The target was a cupin domain-containing protein from Bacteroidota.

Target sequence: MDIELKDVPTKELIPGFHGKMIHTPKSTIAYWEVEAGSEIPEHSHYHEQIMQVTEGEFELTVDGVSRVYGPGTVVYLEPHIKHGGKALTPCKITDIFCPPREEYQ

Starting nanobody, numbered sequentially along the chain: QVQLQESGGGLVQAGSSLRLACAATGSISSLDSMGWYRQAPGKQRGMVAIIYRRGNTIYADSVKGRFTISRDNAKNTVYLQMNSLKPEDTATYYCHAAREILIGGIPDEEEYWGQGTQVTVSS

Computed backbone of the complex, before any changes:
Amino acid sequence: MDIELKDVPTKELIPGFHGKMIHTPKSTIAYWEVEAGSEIPEHSHYHEQIMQVTEGEFELTVDGVSRVYGPGTVVYLEPHIKHGGKALTPCKITDIFCPPREEYQ
Amino acid sequence: QVQLQESGGGLVQAGSSLRLACAATGSISSLDSMGWYRQAPGKQRGMVAIIYRRGNTIYADSVKGRFTISRDNAKNTVYLQMNSLKPEDTATYYCHAAREILIGGIPDEEEYWGQGTQVTVSS
């Protein structure tokens, strides 16, 4: 089974974050296109998260420590860790969540 | 509105077992996760084990194969079975629970913490 991303609906779940969501029984994959300057405030969730910036530069703050990420780095966010961020340029970001993020469905 | 009550801590020798329990009371039907964290003196609080509503579990690498988290849904109680205890497992163990909330479309959570139970493992 495969999925063509062009056929997946885009949702703007957070201002400036345009996401396509794919759900499996054990995970959610989110493909974000993020407008420059868009912010996500500090928050946490019970899911593990793997984040990759595949295009652009995104400043991510994890437990009060900020770093700018671009292509080539994989970020693991443990459950309940406080994080937030800001797109410094237009970004493409892939997130993987375990267990599935039901609120994105 | 959710209260967490830990029990089962104590002083034991290395190689021993202990079983911690955490009972959740109050408005508990919507908890998405429950679990255990620990904090040794001078250290940051760290995750030990989490069990999700659907039964999935996560463990810290340092406890895999020695600790087992389980849940009794009828009692809204989670247990941590701790086998082959080591002196480095000495810590205050805190029960943690969370439910997901949405603030302006952004997922966040409400977290609840117990007061902690001491586990001391002597050589």
């Amino acid at each position: 089974m495969d999925i063509e991303l062009k056929d997946v609906p885009t949702k703007e779940l957070i201002p400036g974050f345009h996401g396509k969501m794919i759900h499996t029984p054990k995970s959610t994959i989110a493909y974000w296109e993020v407008e420059a300057g868009s912010e996500i405030p500090e928050h946490s969730h019970y899911h593990e998260q793997i984040m990759q910036v595949t295009e652009g530069e995104f400043e991510l703050t994890v437990d009060g420590v900020s770093r700018v990420y671009g292509p080539g780095t994989v970020v693991y966010l443990e459950p309940h860790i406080k994080h937030g961020g800001k797109a410094l340029t237009p970004c493409k970001i892939t997130d993987i969540f375990c267990p599935p993020r039901e609120e994105y469905q | 509105q959710v209260q967490l009550q830990e029990s089962g801590g104590g002083l034991v020798q290395a190689g021993s077992s202990l079983r911690l329990a955490c009972a959740a009371t109050g408005s508990i039907s919507s908890l998405d996760s429950m679990g255990w964290y620990r904090q040794a003196p001078g250290k940051q609080r760290g995750m030990v084990a989490i069990i999700y509503r659907r039964g999935n579990t996560i463990y810290a690498d340092s406890v895999k194969g020695r600790f087992t988290i389980s849940r009794d849904n009828a009692k809204n109680t989670v247990y941590l079975q701790m086998n082959s205890l080591k002196p480095e497992d000495t810590a205050t163990y805190y029960c943690h629970a969370a439910r997901e909330i949405l603030i302006g479309g952004i997922p966040d959570e409400e977290e609840y913490w117990g007061q902690g139970t001491q586990v001391t493992v002597s050589s």

All structures and binding effects here came from computation rather than measurement.

The first variant changed the nanobody's aspartate 32 to alanine, in CDR1, where the aspartate lay against target Tyr46. This was predicted to be very harmful. No reliable binding arrangement emerged, and one contact hardly explained so large an effect, so the aspartate may also have helped shape its loop.

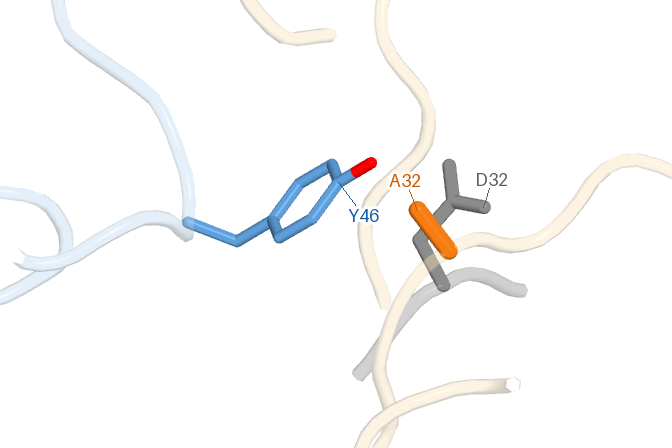
Aspartate 32 to alanine near target Tyr46, with the old side chain in gray, the new one in orange and target residues in blue. Dashes in these pictures mark polar contacts in a single prediction; the text follows the consensus of the predictions, so the two can differ.

In CDR3, aspartate 108 to glutamine replaced a residue that touched target His43 and hydrogen-bonded to the backbone of target Ser44. The substitution was expected to hurt, and the complex became uncertain. Glutamine is one carbon longer, which may have carried its polar end past the backbone partner.

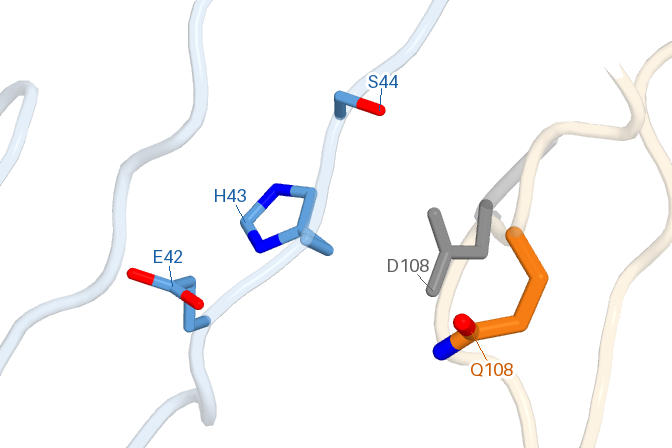
Aspartate 108 to glutamine, with target Glu42, His43 and Ser44.

Serine 33 to asparagine altered another CDR1 neighbor of target Tyr46. It was predicted to hurt badly, leaving the nanobody without a dependable placement. There may have been room for only a small side chain here.

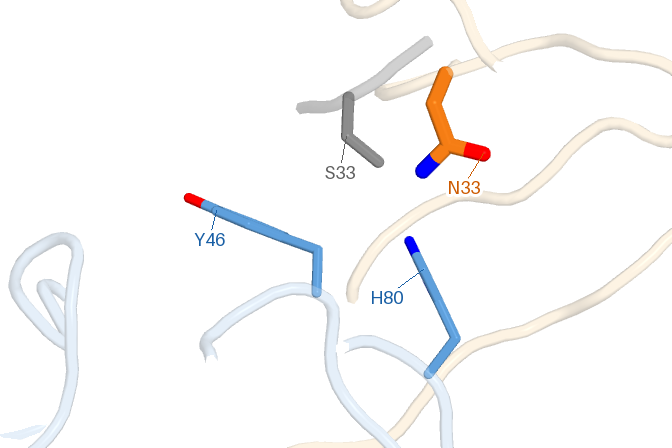
Serine 33 to asparagine beside target Tyr46 and His80.

The next variant combined serine 33 to arginine with tyrosine 52 to valine in CDR2. Both old residues touched target Tyr46, and the tyrosine also bonded to its backbone and met target Pro99. The pair was predicted to be very harmful, with no trustworthy complex. Crowding at 33 would fit the asparagine result, but the two effects could not be separated.

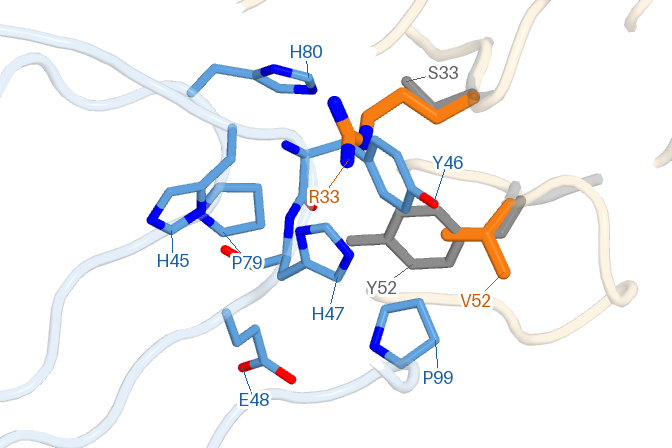
Serine 33 to arginine and tyrosine 52 to valine, laid onto the parent's pose, near target Tyr46, His80 and Pro99.

Asparagine 56 to leucine changed a CDR2 residue that only grazed target Pro99. This was predicted to be harmless but no improvement, so it was not kept. Leucine made fuller contact with the proline, apparently too little to matter.

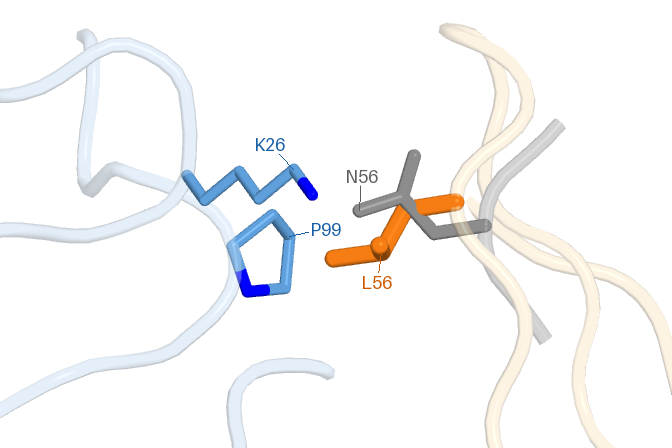
Asparagine 56 to leucine, with target Lys26 and Pro99.

Isoleucine 50 to tyrosine in CDR2 came together with glutamate 100 to valine in CDR3. The isoleucine rested on target Pro79, while the glutamate formed a salt bridge with target Arg101 and sat against the like-charged target Glu103. Together they were expected to hurt severely. With no credible complex to inspect, either the bulky ring or the lost charge could have been responsible.

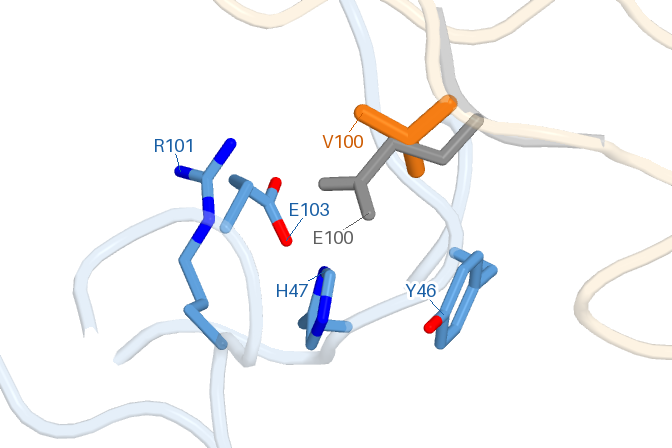
Glutamate 100 to valine near target Arg101 and Glu103.

Aspartate 32 to tyrosine revisited the CDR1 position beside target Tyr46. The prediction was for serious harm, again with no settled placement. Since a small and a large replacement had both fared poorly, the position probably needed something particular to aspartate, such as its charge or local hydrogen bonding.

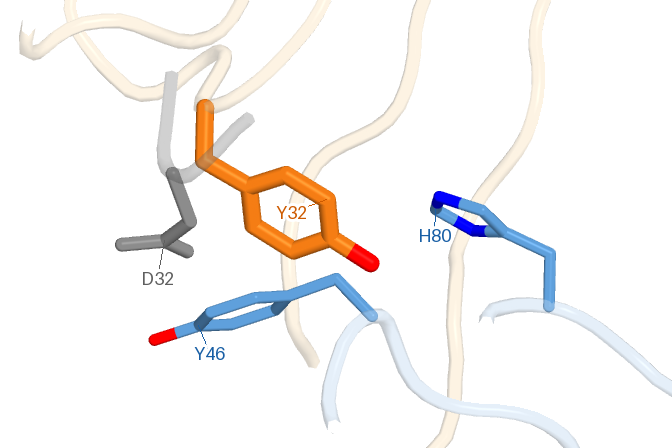
Aspartate 32 to tyrosine, with target Tyr46 and His80.

Tyrosine 52 to histidine put a smaller ring where the old one touched target Tyr46 and Pro99 and bonded to the Tyr46 backbone. It was predicted to be about neutral, and the parent sequence stayed. Histidine kept only the Tyr46 side-by-side contact. Nanobody Ser33 gained a hydrogen bond to target His80, Tyr37 gained one to the target Pro79 backbone, and Asn56 settled against target Pro99. These gains may have offset the losses, which included nanobody Asp32's contact with target Tyr46 and the Glu100 salt bridge.

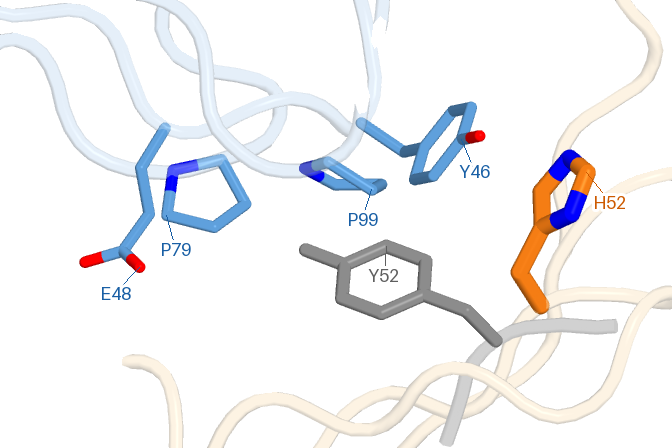
Tyrosine 52 to histidine among target Tyr46, Glu48, Pro79 and Pro99.

Isoleucine 50 to leucine rearranged the side chain resting on target Pro79 without changing its size. This was predicted to be helpful, and the variant became the parent sequence. Leucine reached target His80 as well as Pro79, and nanobody Ser33 gained a hydrogen bond to that histidine, although Glu100 lost contact with target Glu103. Branching farther from the backbone probably suited this patch of ring surfaces.

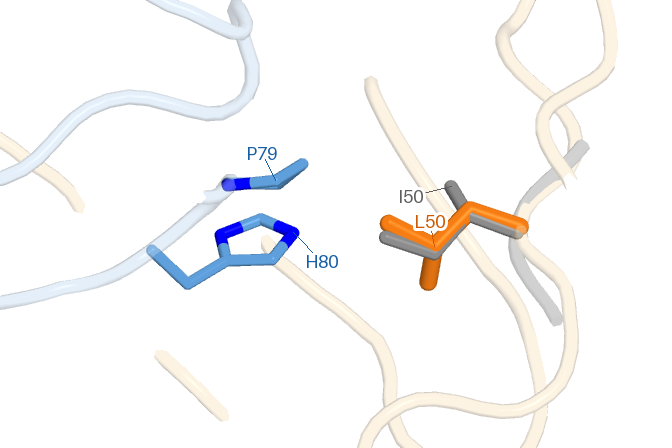
Isoleucine 50 to leucine, with target Pro79 and His80.

Alanine 98 to valine enlarged a CDR3 residue that just brushed target His80. It was expected to do substantial harm, and no binding geometry could be trusted. The light contact may have marked a tight space with no room for two more methyl groups.

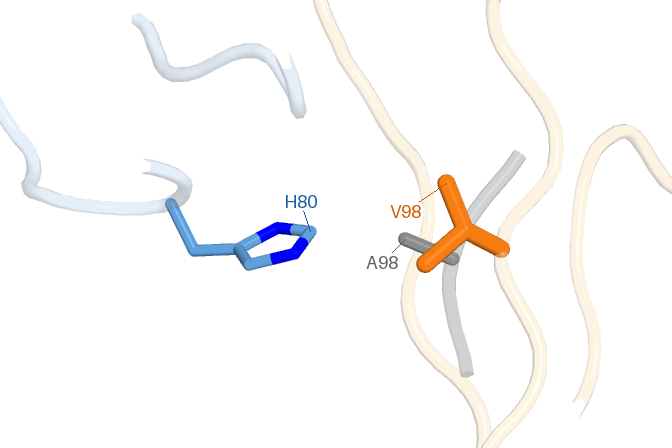
Alanine 98 to valine next to target His80.

Another variant paired aspartate 32 to tyrosine, beside target Tyr46, with proline 107 to glycine, in CDR3 against target Glu103. This was predicted to be strongly harmful and gave no reliable complex. The tyrosine had already been damaging alone, so little could be learned about the glycine.

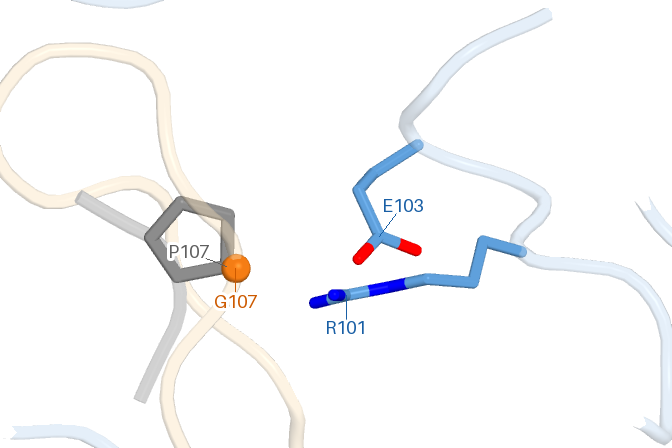
Proline 107 to glycine, with target Arg101 and Glu103.

Isoleucine 106 to valine and proline 107 to tyrosine changed adjacent CDR3 residues. The isoleucine touched target Ile14 and Pro41, and the proline touched target Glu103. The combination was expected to help, and both substitutions entered the parent sequence. Valine lay against target Pro41 and His43, while tyrosine covered Glu103 and Tyr104 in a target helix. Broader coverage by the ring, or a loop freed from proline's constraint, could have explained the gain, but neither substitution was tested alone.

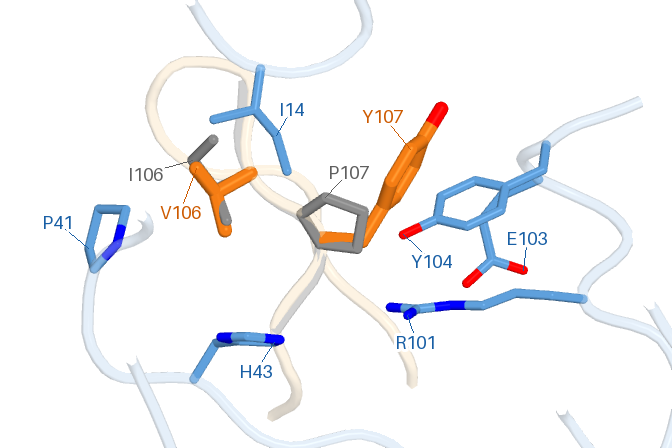
Isoleucine 106 to valine and proline 107 to tyrosine, with target Ile14, Pro41, His43, Glu103 and Tyr104.

Tyrosine 52 to aspartate removed the ring that touched target Tyr46 and Pro99, along with its bond to the Tyr46 backbone. Predicted to be harmless, with no advantage, it was not carried forward. Aspartate still touched target Tyr46, and nanobody Asn56 took up contact with target Pro99, suggesting that a neighbor could cover for the ring.

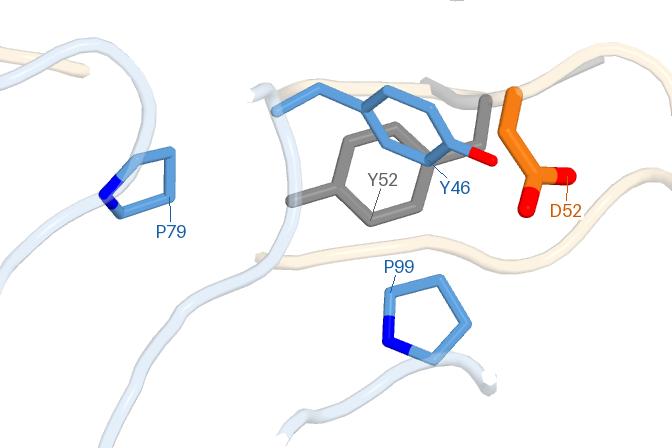
Tyrosine 52 to aspartate near target Tyr46, Pro79 and Pro99.

Tyrosine 52 to aspartate was then combined with glutamate 109 to aspartate. This CDR3 glutamate hydrogen-bonded to target Ser44, His80 and the Tyr46 backbone, and also lay against target His45. The variant was predicted to be very harmful. The nanobody shifted, its Asp109 kept only a bond to the target Ser44 backbone, and its Val106 lost both target contacts. Because the substitution at 52 had been neutral alone, the shortening at 109 was the likely cause: aspartate probably could not span the same partners.

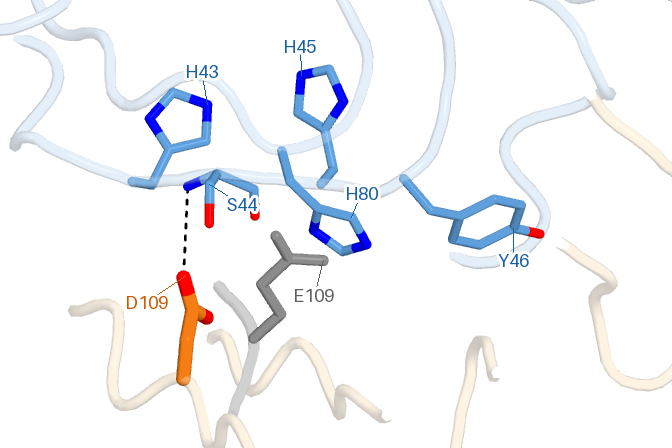
Glutamate 109 to aspartate, with target Ser44, His45, Tyr46 and His80.

Tyrosine 52 to histidine was tried again, now alongside the substitutions at 50, 106 and 107, with the tyrosine still contacting target Tyr46 and Pro99. This time it was predicted to be helpful, and it joined the parent sequence. Histidine touched only target Tyr46, but nanobody Asn56 now lay against that residue and bonded to it through both backbone and side chain. The smaller ring probably made room for this in the new background. Nanobody Asp32 lost its contact with target Tyr46, and Glu109 lost its bond to that residue's backbone, so neither interaction appeared essential.

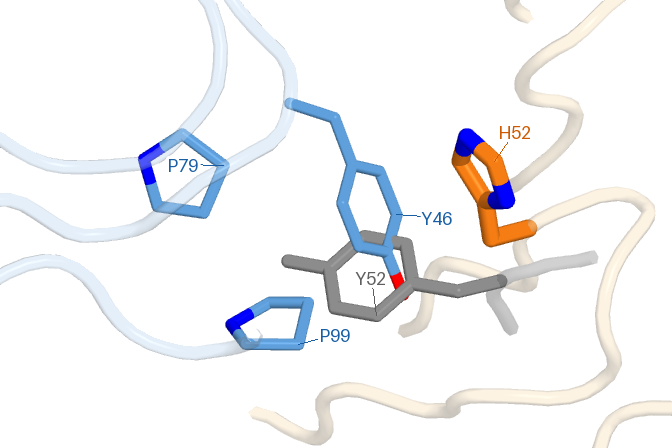
Tyrosine 52 to histidine, with target Tyr46, Pro79 and Pro99.

Alanine 98 to leucine placed a longer side chain at the point of light contact with target His80. It was expected to hurt greatly, and the nanobody could not be placed with confidence. As with valine, lack of space was the simplest explanation.

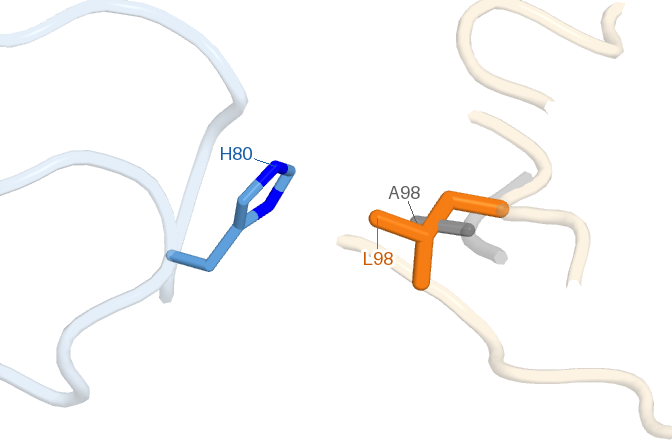
Alanine 98 to leucine beside target His80.

Asparagine 56 to histidine was paired with aspartate 108 to asparagine. The old residue at 56 bonded to target Tyr46 and touched Pro99; the one at 108 touched target His43, bonded to the Ser44 backbone and formed a salt bridge with Lys82. The pair was predicted to make little difference and was not kept. Histidine preserved the contacts at 56, while the new asparagine traded the salt bridge for a bond to the target Glu42 backbone. Taken with the glutamine result, this suggested that length mattered more than charge at 108.

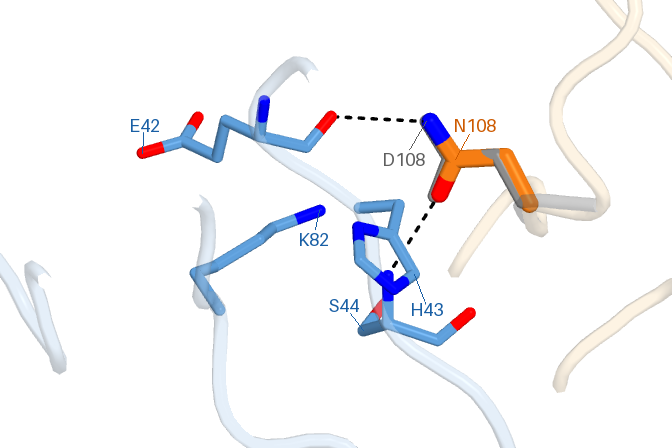
Aspartate 108 to asparagine, with target Glu42, His43, Ser44 and Lys82.

Tyrosine 107 to lysine replaced the ring that covered target Glu103 and Tyr104 and bonded to the Glu103 backbone. The substitution was predicted to be harmless without helping, so tyrosine stayed. Lysine touched target His45 and formed a salt bridge with Glu103, but also approached the positive target Arg101. Nanobody Glu111 lost its salt bridge with target Lys82, and the gains and losses probably canceled.

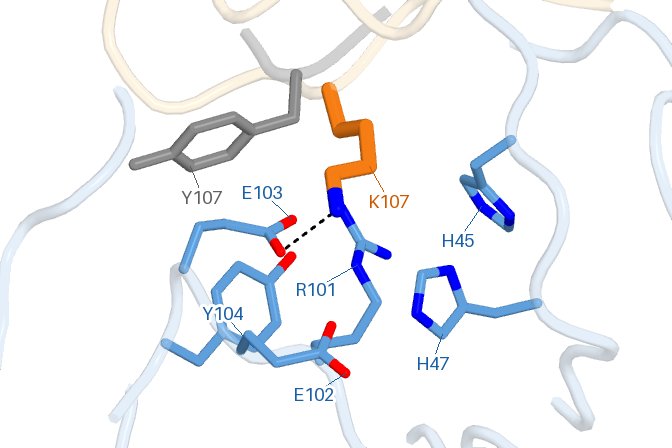
Tyrosine 107 to lysine near target His45, Arg101, Glu103 and Tyr104.

Asparagine 56 to tryptophan put a large ring where the asparagine hydrogen-bonded to target Tyr46 and touched both it and Pro99. This was expected to hurt. Tryptophan lay on target Pro99 and Pro100 and kept the bond from its own backbone, but lost the side-chain bond and close contact with target Tyr46. Nanobody Glu111 also lost its salt bridge. The extra proline contact apparently did not compensate.

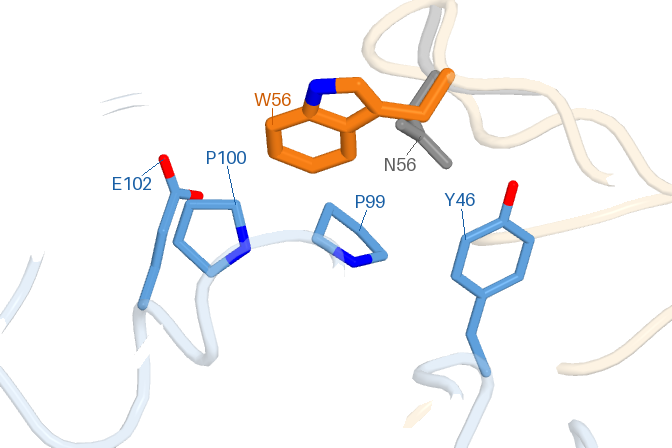
Asparagine 56 to tryptophan, with target Tyr46, Pro99 and Pro100.

The best design overall carried isoleucine 50 to leucine, tyrosine 52 to histidine, isoleucine 106 to valine and proline 107 to tyrosine. It had a confidently modelled interface and was predicted to bind far better than the starting nanobody.

Final sequence: QVQLQESGGGLVQAGSSLRLACAATGSISSLDSMGWYRQAPGKQRGMVALIHRRGNTIYADSVKGRFTISRDNAKNTVYLQMNSLKPEDTATYYCHAAREILIGGVYDEEEYWGQGTQVTVSS

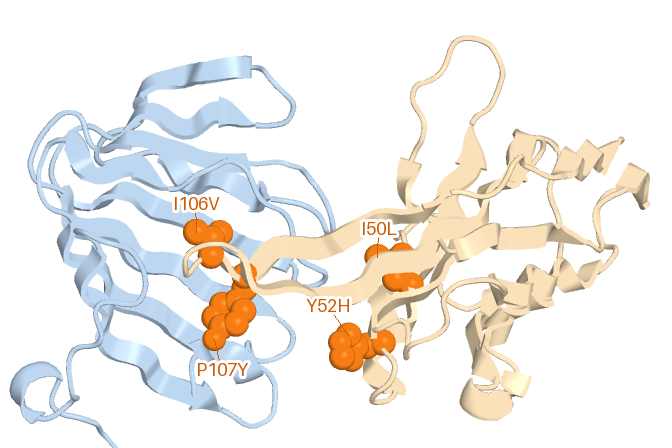
The whole final complex, with the target in pale blue, the nanobody in pale orange and the changed side chains as orange spheres.

The predictions favored a close fit around target Tyr46, Pro79 and His80. On the nanobody, that meant leucine at 50, histidine at 52 in the final background, a modest hydrogen-bonding side chain at 56, and small residues at 33 and 98. In CDR3, they favored full-length glutamate at 109 to bridge target Ser44 and His80, a short polar residue at 108 for the target backbone, and valine at 106 paired with tyrosine at 107, where lysine was also tolerated. Nanobody Arg54 and Glu111 supplied salt bridges to target Glu102 and Lys82, though neither was varied. The predictions argued against replacing the nanobody's Asp32, enlarging 33 or 98, lengthening 108, shortening 109, or putting tryptophan at 56.